The target is a glycoside hydrolase of family 113 from Lachnospiraceae.

Target sequence: MEYHGLVSYNTDKYQEEHVSWWDCVDVISSSGYYPIDQWEQELDRIEKTVLKYRKLFFFAEAGCMSRKGSGMIPNNRELQGELRLEEQCEWYRAMFEACKKRPWLCFMGVGTKAAFCFRGMEGRQL

Starting minibinder sequence: QKRLSKKKSDILFDVMVEFFKSDAFQEYMANGGKSKKDARKAKKALADTLKKLAGLSDDEVKQILASIDKLSGGSISDFAIFMAIKNFFKNN

Backbone model:
């Protein structure tokens, strides 16, 4: 294989601006487990770091559990109660609608169509 | 692993952002990334962006497009585009 792998580091949500060494990576990455109504706010915050370093960005982890209330705490696996698949779907819709507005944001494949593009689902991995 | 110079890294960022803003790419993505016609239009927009922002020749652009096709087949993959341009800049 004639190409080298992408060099990236995945920091936790909220921590993108606190990493001081993004110049050492090819692409900035973090975990995208934000409340359904905070996507634009958090992408505005991340954009400042993206523009400071002039590096593309992707979410290496993201997703939402399927319980009532999961949209506000999407990665809480301990949340119990009624299944609310509609809320889970709306969480992914909100994420993709916000993310597609950001030309510096990469998806790991065809990101606008699949809830699992950040995990290389559907065989779109390189 | 060798890093790109600041200048080349800035050009790569500008090419990727300009391409992602392009109508051809946005149409390709809006149609689900499945249309070969849309993929050809997006590749033409990428070629134009590379010439405009990176000053590459037709032969250099063809080399990059061939690398993208090798990495992702007939589709457009943002990581394949990034890696193809990055590797081209590292080697040239």
């Amino acid at each position: 294989m004639e190409y080298h792998g992408l060099v990236s580091y995945n920091t936790d949500k909220y921590q993108e601006e606190h990493v001081s060494w993004w110049d050492c990576v090819d692409v900035i990455s973090s975990s995208g487990y934000y409340p359904i109504d905070q996507w634009e706010q958090e992408l505005d915050r991340i954009e400042k770091t993206v523009l400071k370093y002039r590096k593309l960005f992707f979410f290496a982890e993201a997703g939402c559990m399927s319980r009532k209330g999961s949209g506000m705490i999407p990665n809480n696996r301990e949340l119990q109660g009624e299944l609310r698949l509609e809320e889970q779907c709306e969480w992914y819709r909100a994420m993709f609608e916000a993310c597609k507005k950001r030309p510096w944001l990469c998806f790991m494949g065809v990101g606008t169509k699949a809830a699992f593009c950040f995990r290389g689902m559907e065989g779109r991995q390189l | 692993q060798k890093r790109l110079s600041k200048k080349k890294s800035d050009i790569l960022f500008d090419v990727m952002v300009e391409f992602f803003k392009s109508d051809a790419f946005q149409e390709y993505m809006a149609n689900g990334g499945k249309s070969k016609k849309d993929a050809r239009k997006a590749k033409k927009a990428l070629a134009d962006t590379l010439k405009k922002l990176a000053g590459l020749s037709d032969d250099e652009v063809k080399q990059i497009l061939a690398s993208i096709d090798k990495l992702s087949g007939g589709s457009i993959s943002d990581f394949a585009i990034f890696m193809a341009i990055k590797n081209f800049f590292k080697n040239n």

Every structure and binding outcome here comes from prediction, and none has been measured.

## Trial 1: positions 10 and 30

After D10Q and A30Y, the predicted interface is less stable. The binder's Asp10, in helix 1, forms a salt bridge with target Arg54. Neutral glutamine still rests against that arginine but cannot pair charges with it, and the binder shifts. Position 30 makes no lasting contact before or after, so the lost charge is the likelier cause. The starting design stays.

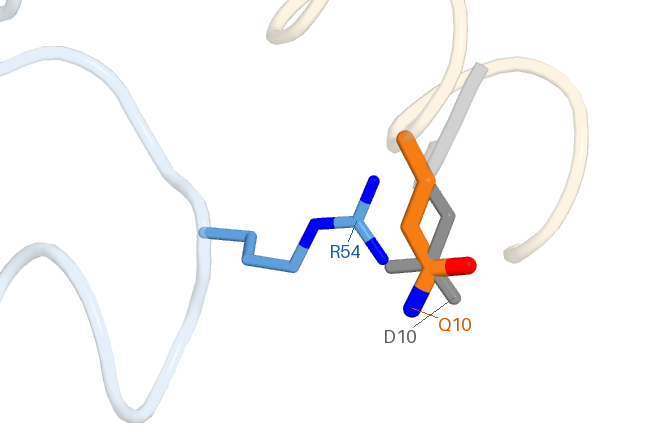
D10Q beside target Arg54, with the old side chain gray, the new one orange and target residues blue. Each close-up shows one of several predicted models, with close polar atoms joined by dashes; the text goes by what most predictions agree on, which may be fewer bonds.

## Trial 2: positions 10 and 16

D10Q with M16W is scored as a predicted loss. The binder's Met16 lies against target Leu56. Tryptophan keeps that contact, reaches target Cys106 and hydrogen-bonds to the backbone of target Pro103. However, the binder moves, its Phe20 leaves Pro103, and the Asp10 salt bridge is gone again. Since both trials share D10Q, the tryptophan cannot be judged alone.

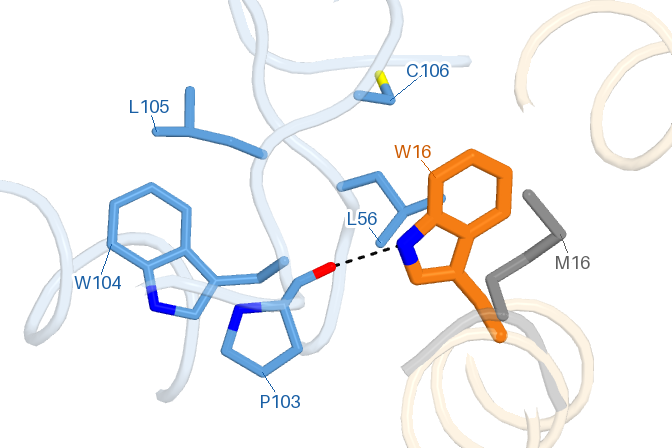
M16W near target Leu56, Pro103 and Cys106.

## Trial 3: positions 13 and 34

Swapped into the starting design, F13D and K34Q severely impair predicted binding. No reliable binding arrangement emerges. The binder's Phe13 normally nestles among target Val50, Arg54, Lys55 and Leu56, whereas its Lys34 is a loop residue without lasting contacts. A short, charged aspartate probably cannot replace a ring that covers so much nonpolar surface.

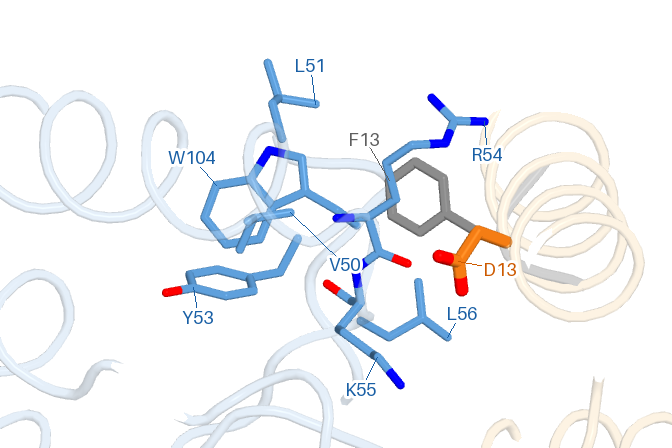
F13D, overlaid on the earlier design's pose, among target Val50, Arg54, Lys55 and Leu56.

## Trial 4: positions 71 and 82

When introduced together, L71I and F82R greatly weaken modelled binding. The binder can no longer be placed with confidence. Its Phe82, in helix 5, touches target Leu6, Asp26, Val27 and Leu56, while its Leu71 stays off the target. Despite the nearby aspartate, this patch is mostly hydrophobic, and burying arginine's charge there is probably costly.

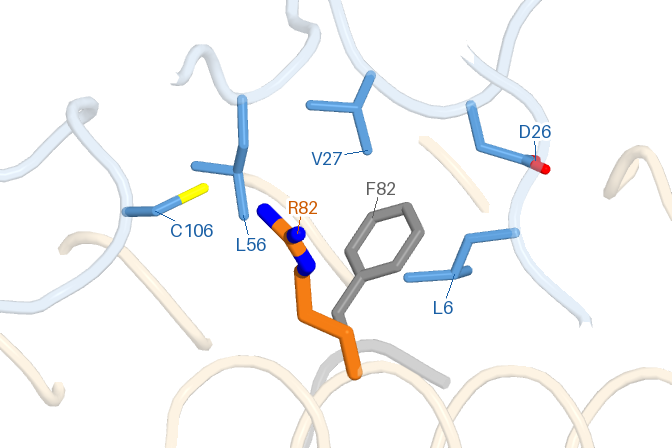
F82R near target Leu6, Asp26, Val27 and Leu56.

## Trial 5: positions 17 and 90

With V17P and K90R, the binder is expected to hold the target far more loosely. Its placement becomes uncertain. The binder's Val17 sits against target Pro103 and Trp104, and proline, lacking a backbone NH, may distort helix 1 just there. K90R seems the milder substitution, keeping the charge at a position with no lasting target contact.

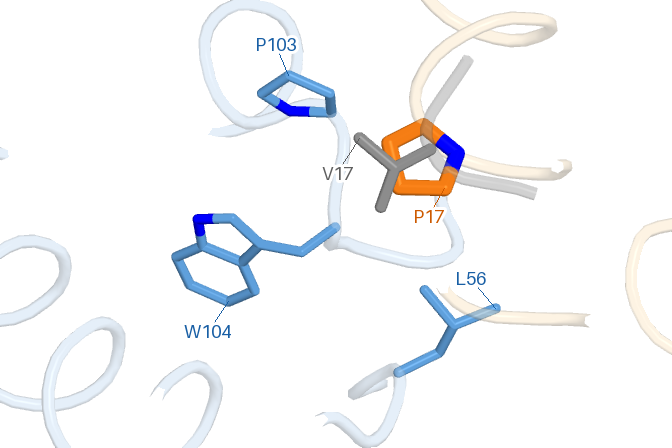
V17P near target Leu56, Pro103 and Trp104.

## Trial 6: positions 71 and 82

The interface after L71K and F82S is computed to be less stable. The binder's Ser82 only grazes target Leu6 and Leu56, while Lys71 stays out of contact. Binder Phe79 now reaches target Val27, but a small polar serine probably leaves the hydrophobic patch poorly covered. The starting design remains the best design so far.

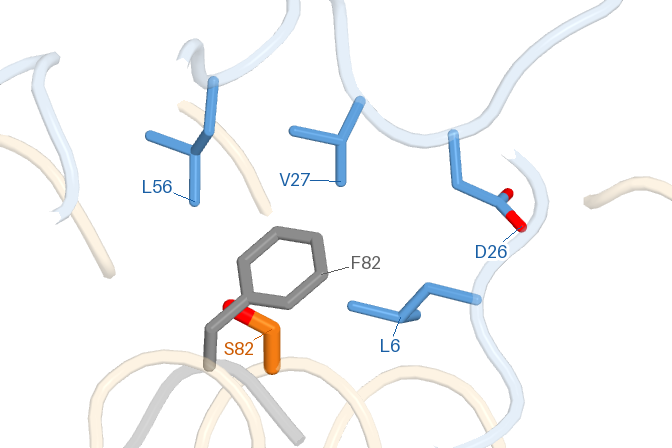
F82S near target Leu6, Asp26, Val27 and Leu56.

## Trial 7: positions 16 and 82

For M16R with F82Y, the predicted verdict is a large loss. No dependable complex is found. Both original binder residues touch target Leu56, and the replacements bring a charge and a hydroxyl toward that hydrophobic side chain. Either could be responsible.

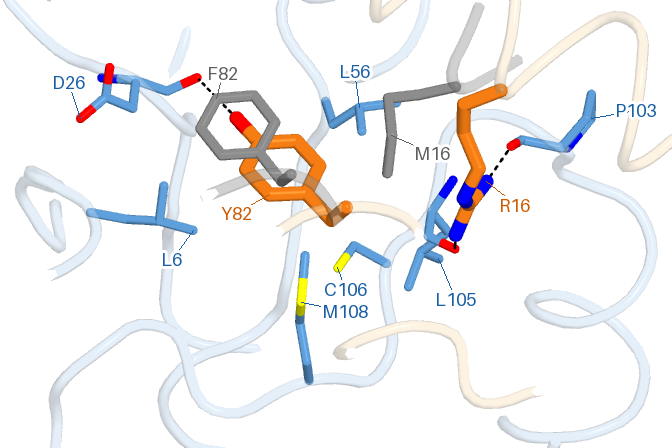
F82Y and M16R near target Leu6, Asp26, Leu56 and Pro103.

## Trial 8: positions 10 and 25

Swapped into the starting design, D10E and F25Y boost predicted binding. The binder's Glu10 rests against target Arg54 without the old salt bridge, and its Tyr25, in helix 2, newly brushes target Phe107. Binder Phe13 adds target Trp104, and binder Phe79 adds target Val27 and Cys106.

Glutamine also loses the bridge but fares worse, so keeping a negative charge near Arg54 may matter more than the bridge itself. Neither substitution is isolated, and both are carried forward.

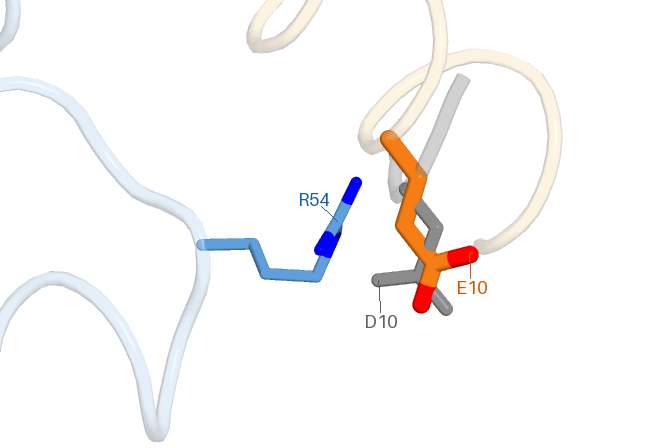
D10E beside target Arg54.

## Trial 9: positions 13 and 82

Introduced into this new best design, F13R and F82L sharply impair modelled binding. The complex cannot be reliably positioned. The binder's Phe13 had been touching target Val50, Leu51, Arg54, Lys55, Leu56 and Trp104, so arginine puts positive charge into a hydrophobic site with basic neighbours. Leucine at binder position 82 stays nonpolar and is the less obvious suspect.

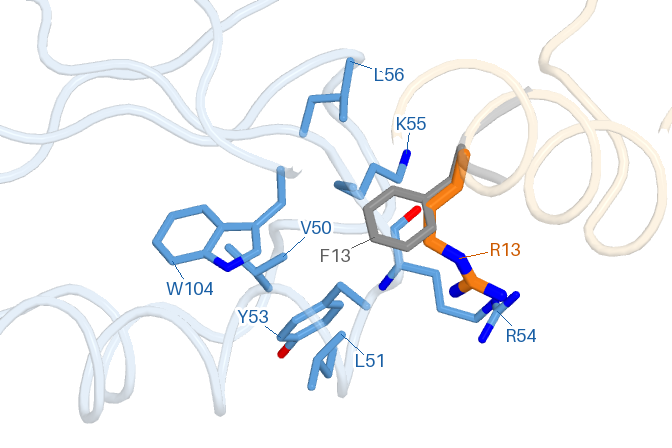
F13R, overlaid on the earlier design's pose, among target Val50, Arg54, Lys55, Leu56 and Trp104.

## Trial 10: positions 78 and 79

With D78A and F79L, predicted binding is far looser. The binder's Asp78 touches target Cys106 and hydrogen-bonds to the backbone of target Phe107; alanine does neither. Binder Phe79 spans target Tyr3, Leu6, Val27, Phe58, Cys106 and Met108, of which leucine keeps only Tyr3. The binder shifts, probably because helix 5 loses a polar and an aromatic anchor at once.

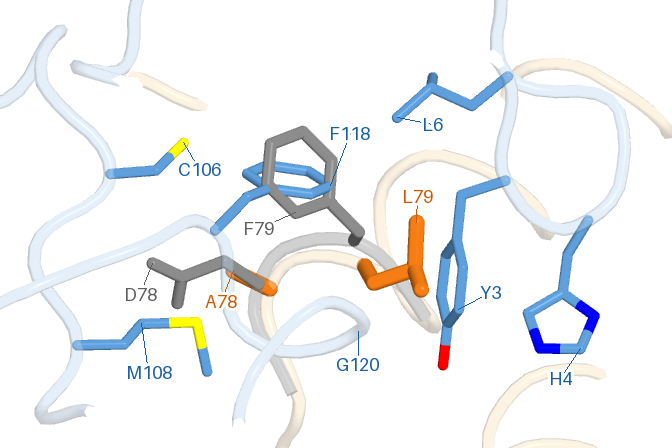
F79L and D78A near target Tyr3, Leu6, Cys106 and Met108.

## Trial 11: positions 71 and 82

After L71Y and F82V, the modelled interface is more stable. The binder's Tyr71, in helix 4, lightly touches target Met1, and its Arg3 gains target Cys24. Val82 keeps only target Leu6 from the phenylalanine's contacts, so the contacts do not readily explain the gain. Valine, unlike serine, is hydrophobic, which may be enough here. Both substitutions are kept.

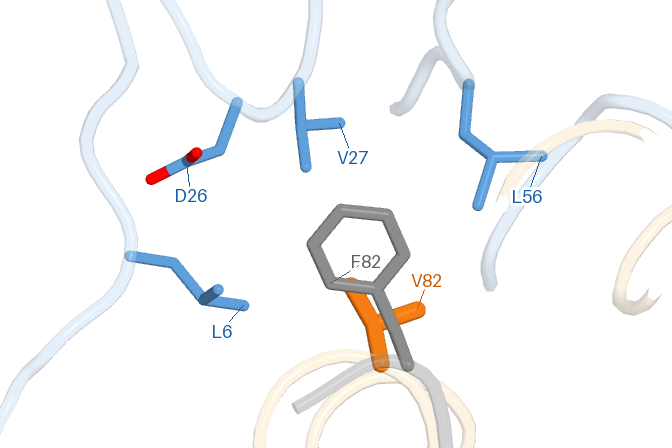
F82V near target Leu6, Asp26, Val27 and Leu56.

## Trial 12: positions 67 and 71

S67T with Y71L is scored as neutral for predicted binding. The binder's Ser67 and Tyr71 both skim target Met1. Thr67 instead meets target Tyr3, and the restored Leu71 loses contact, while binder Asn87 and Asn91 engage the target's N-terminal loop. Tyr71 thus looks dispensable, unless these new contacts compensate. Neither substitution is kept.

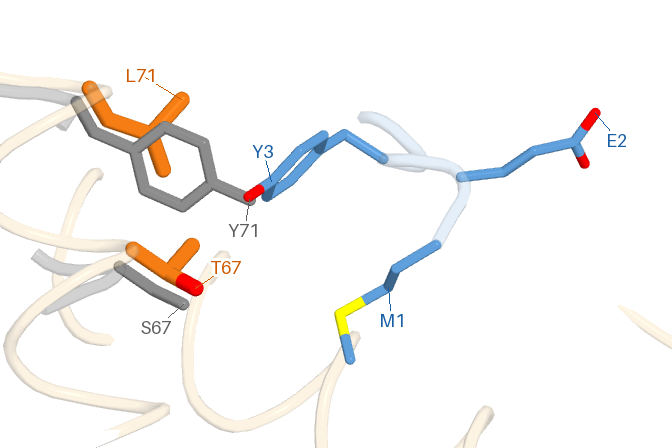
S67T and Y71L near target Met1, Glu2 and Tyr3.

## Trial 13: positions 29 and 90

Swapped into the best design so far, M29E and K90N leave predicted binding about the same. Binder position 29 trades nonpolar contact with target Phe107 for a hydrogen bond to the backbone of target Gly111, and binder Tyr25 bonds to target Lys113. Asn90 loses the lysine's faint touch on target His4. These exchanges may cancel, and the pair is dropped.

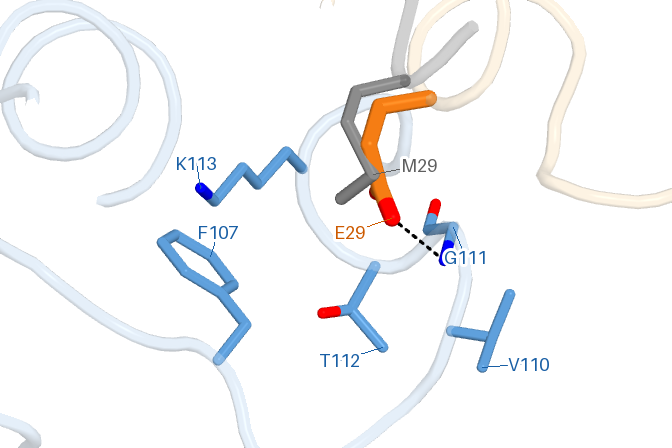
M29E near target Phe107, Gly111 and Lys113.

## Trial 14: positions 2 and 20

When introduced together, K2R and F20K have little effect on computed binding. The binder's Phe20 touches target Pro103 and Cys106. Lysine keeps Pro103, probably through its hydrocarbon stem, and hydrogen-bonds to the backbone of target Leu105. Binder Arg2 newly brushes target Val7. As the binder shifts, its N-terminal loop gains contacts but its Phe79 loses target Leu6 and Val27, a possible offset. The pair is not adopted.

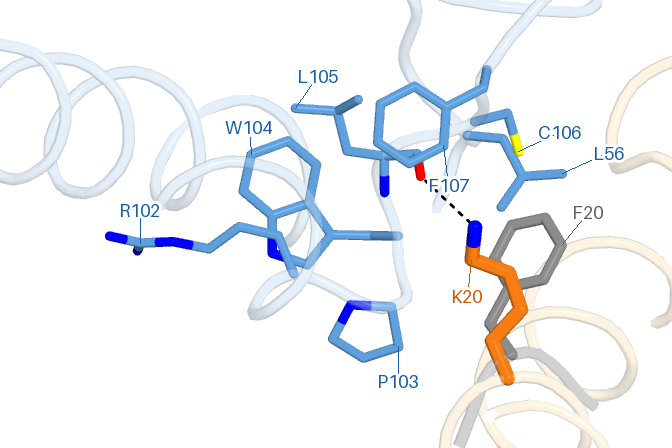
F20K near target Pro103, Leu105 and Cys106.

## Trial 15: positions 20 and 90

With F20K and K90L, the binder is predicted to hold the target more tightly. Binder Lys20 again touches target Pro103 and bonds to the Leu105 backbone, while binder Leu90 offers target His4 fuller, nonpolar contact. The binder's N-terminal loop also engages target His4, Val7 and Asp26. F20K gives no gain alongside K2R, so the benefit seems to depend on the combination. Both substitutions are carried forward.

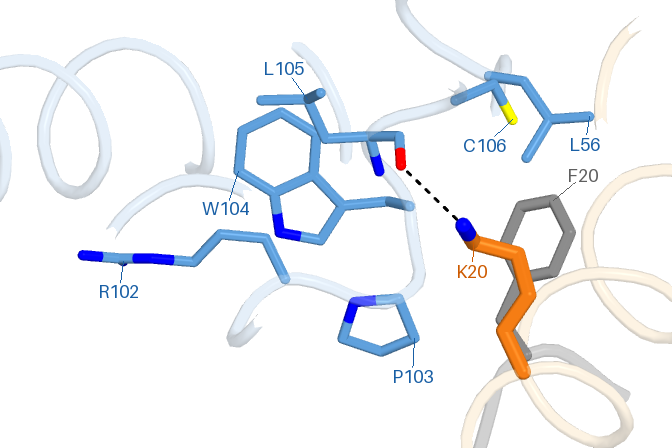
F20K near target Leu56, Pro103 and Leu105.

## Trial 16: positions 4 and 9

The interface after L4K and S9E is expected to be less stable. Binder Glu9 forms a salt bridge with target Lys55, which serine only grazed. But binder position 4 loses its backbone hydrogen bond to target Asp26, and binder Lys2 and Arg3 let go of target His4, Val7 and Cys24. Releasing this loop apparently outweighs the new bridge, and the pair is dropped.

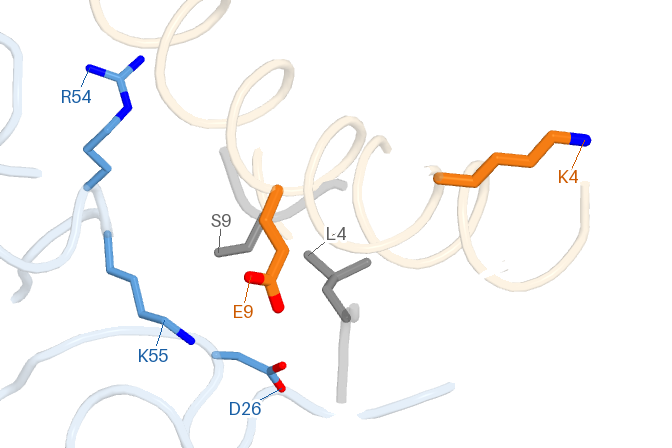
S9E and L4K near target Asp26, Arg54 and Lys55.

## Trial 17: positions 63 and 90

For Q63V with L90H, the predicted verdict is neutral. Binder position 63 loses a slight contact with target Met1, and binder His90 and Lys2 leave target His4. Binder Arg3 gains a hydrogen bond to the backbone of target Asp23, which may compensate. Leu90 therefore seems replaceable, though the best design so far stays unchanged.

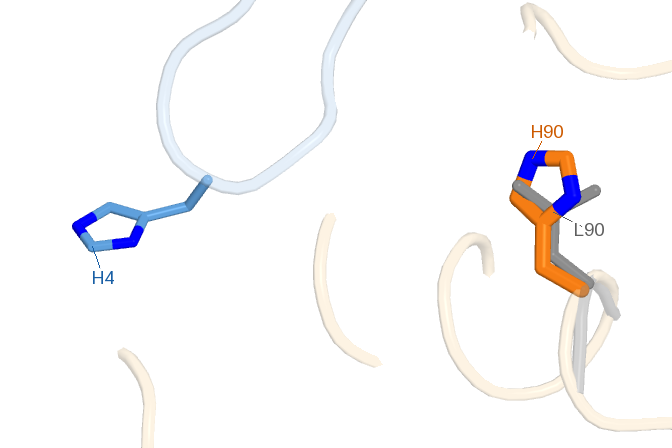
L90H beside target His4.

## The final design

The best design overall comes from trial 15. It carries D10E, F20K, F25Y, L71Y, F82V and K90L, and is predicted to bind far better than the start, with a confidently modelled interface.

Final sequence: QKRLSKKKSEILFDVMVEFKKSDAYQEYMANGGKSKKDARKAKKALADTLKKLAGLSDDEVKQILASIDKYSGGSISDFAIVMAIKNFFLNN

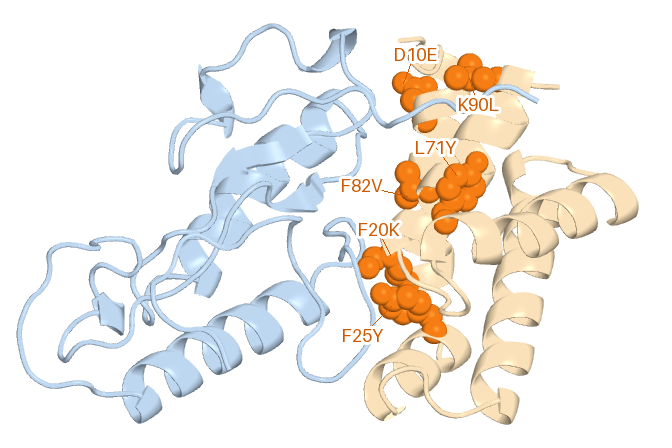
The final complex, with the target pale blue, the binder pale orange and side chains that differ from the start as orange spheres.

## What this target wants

Since substitutions always come in pairs, preferences at single positions are inferences. In binder helix 1, the predictions favor aromatic Phe13 against target Val50, Leu56 and Trp104, with nonpolar Met16 and Val17 beside it. They favor acidic residues at binder positions 10 and 14 facing target Arg54, and accept Lys20 reaching the target's Leu105 backbone.

In binder helix 5, they favor Asp78 bonded to the target's Phe107 backbone, aromatic Phe79 against target Leu6, Phe58 and Met108, and a compact hydrophobic residue at 82. Binder Lys86 pairs with target Asp26, which also holds the backbone of binder Leu4. Binder positions 29, 71 and 90 appear more forgiving.

The predictions disfavor charge at binder position 13, polar or charged groups at 82, glutamine at 10, proline at 17, trimming 78 and 79 together, and changes that detach the binder's N-terminal loop.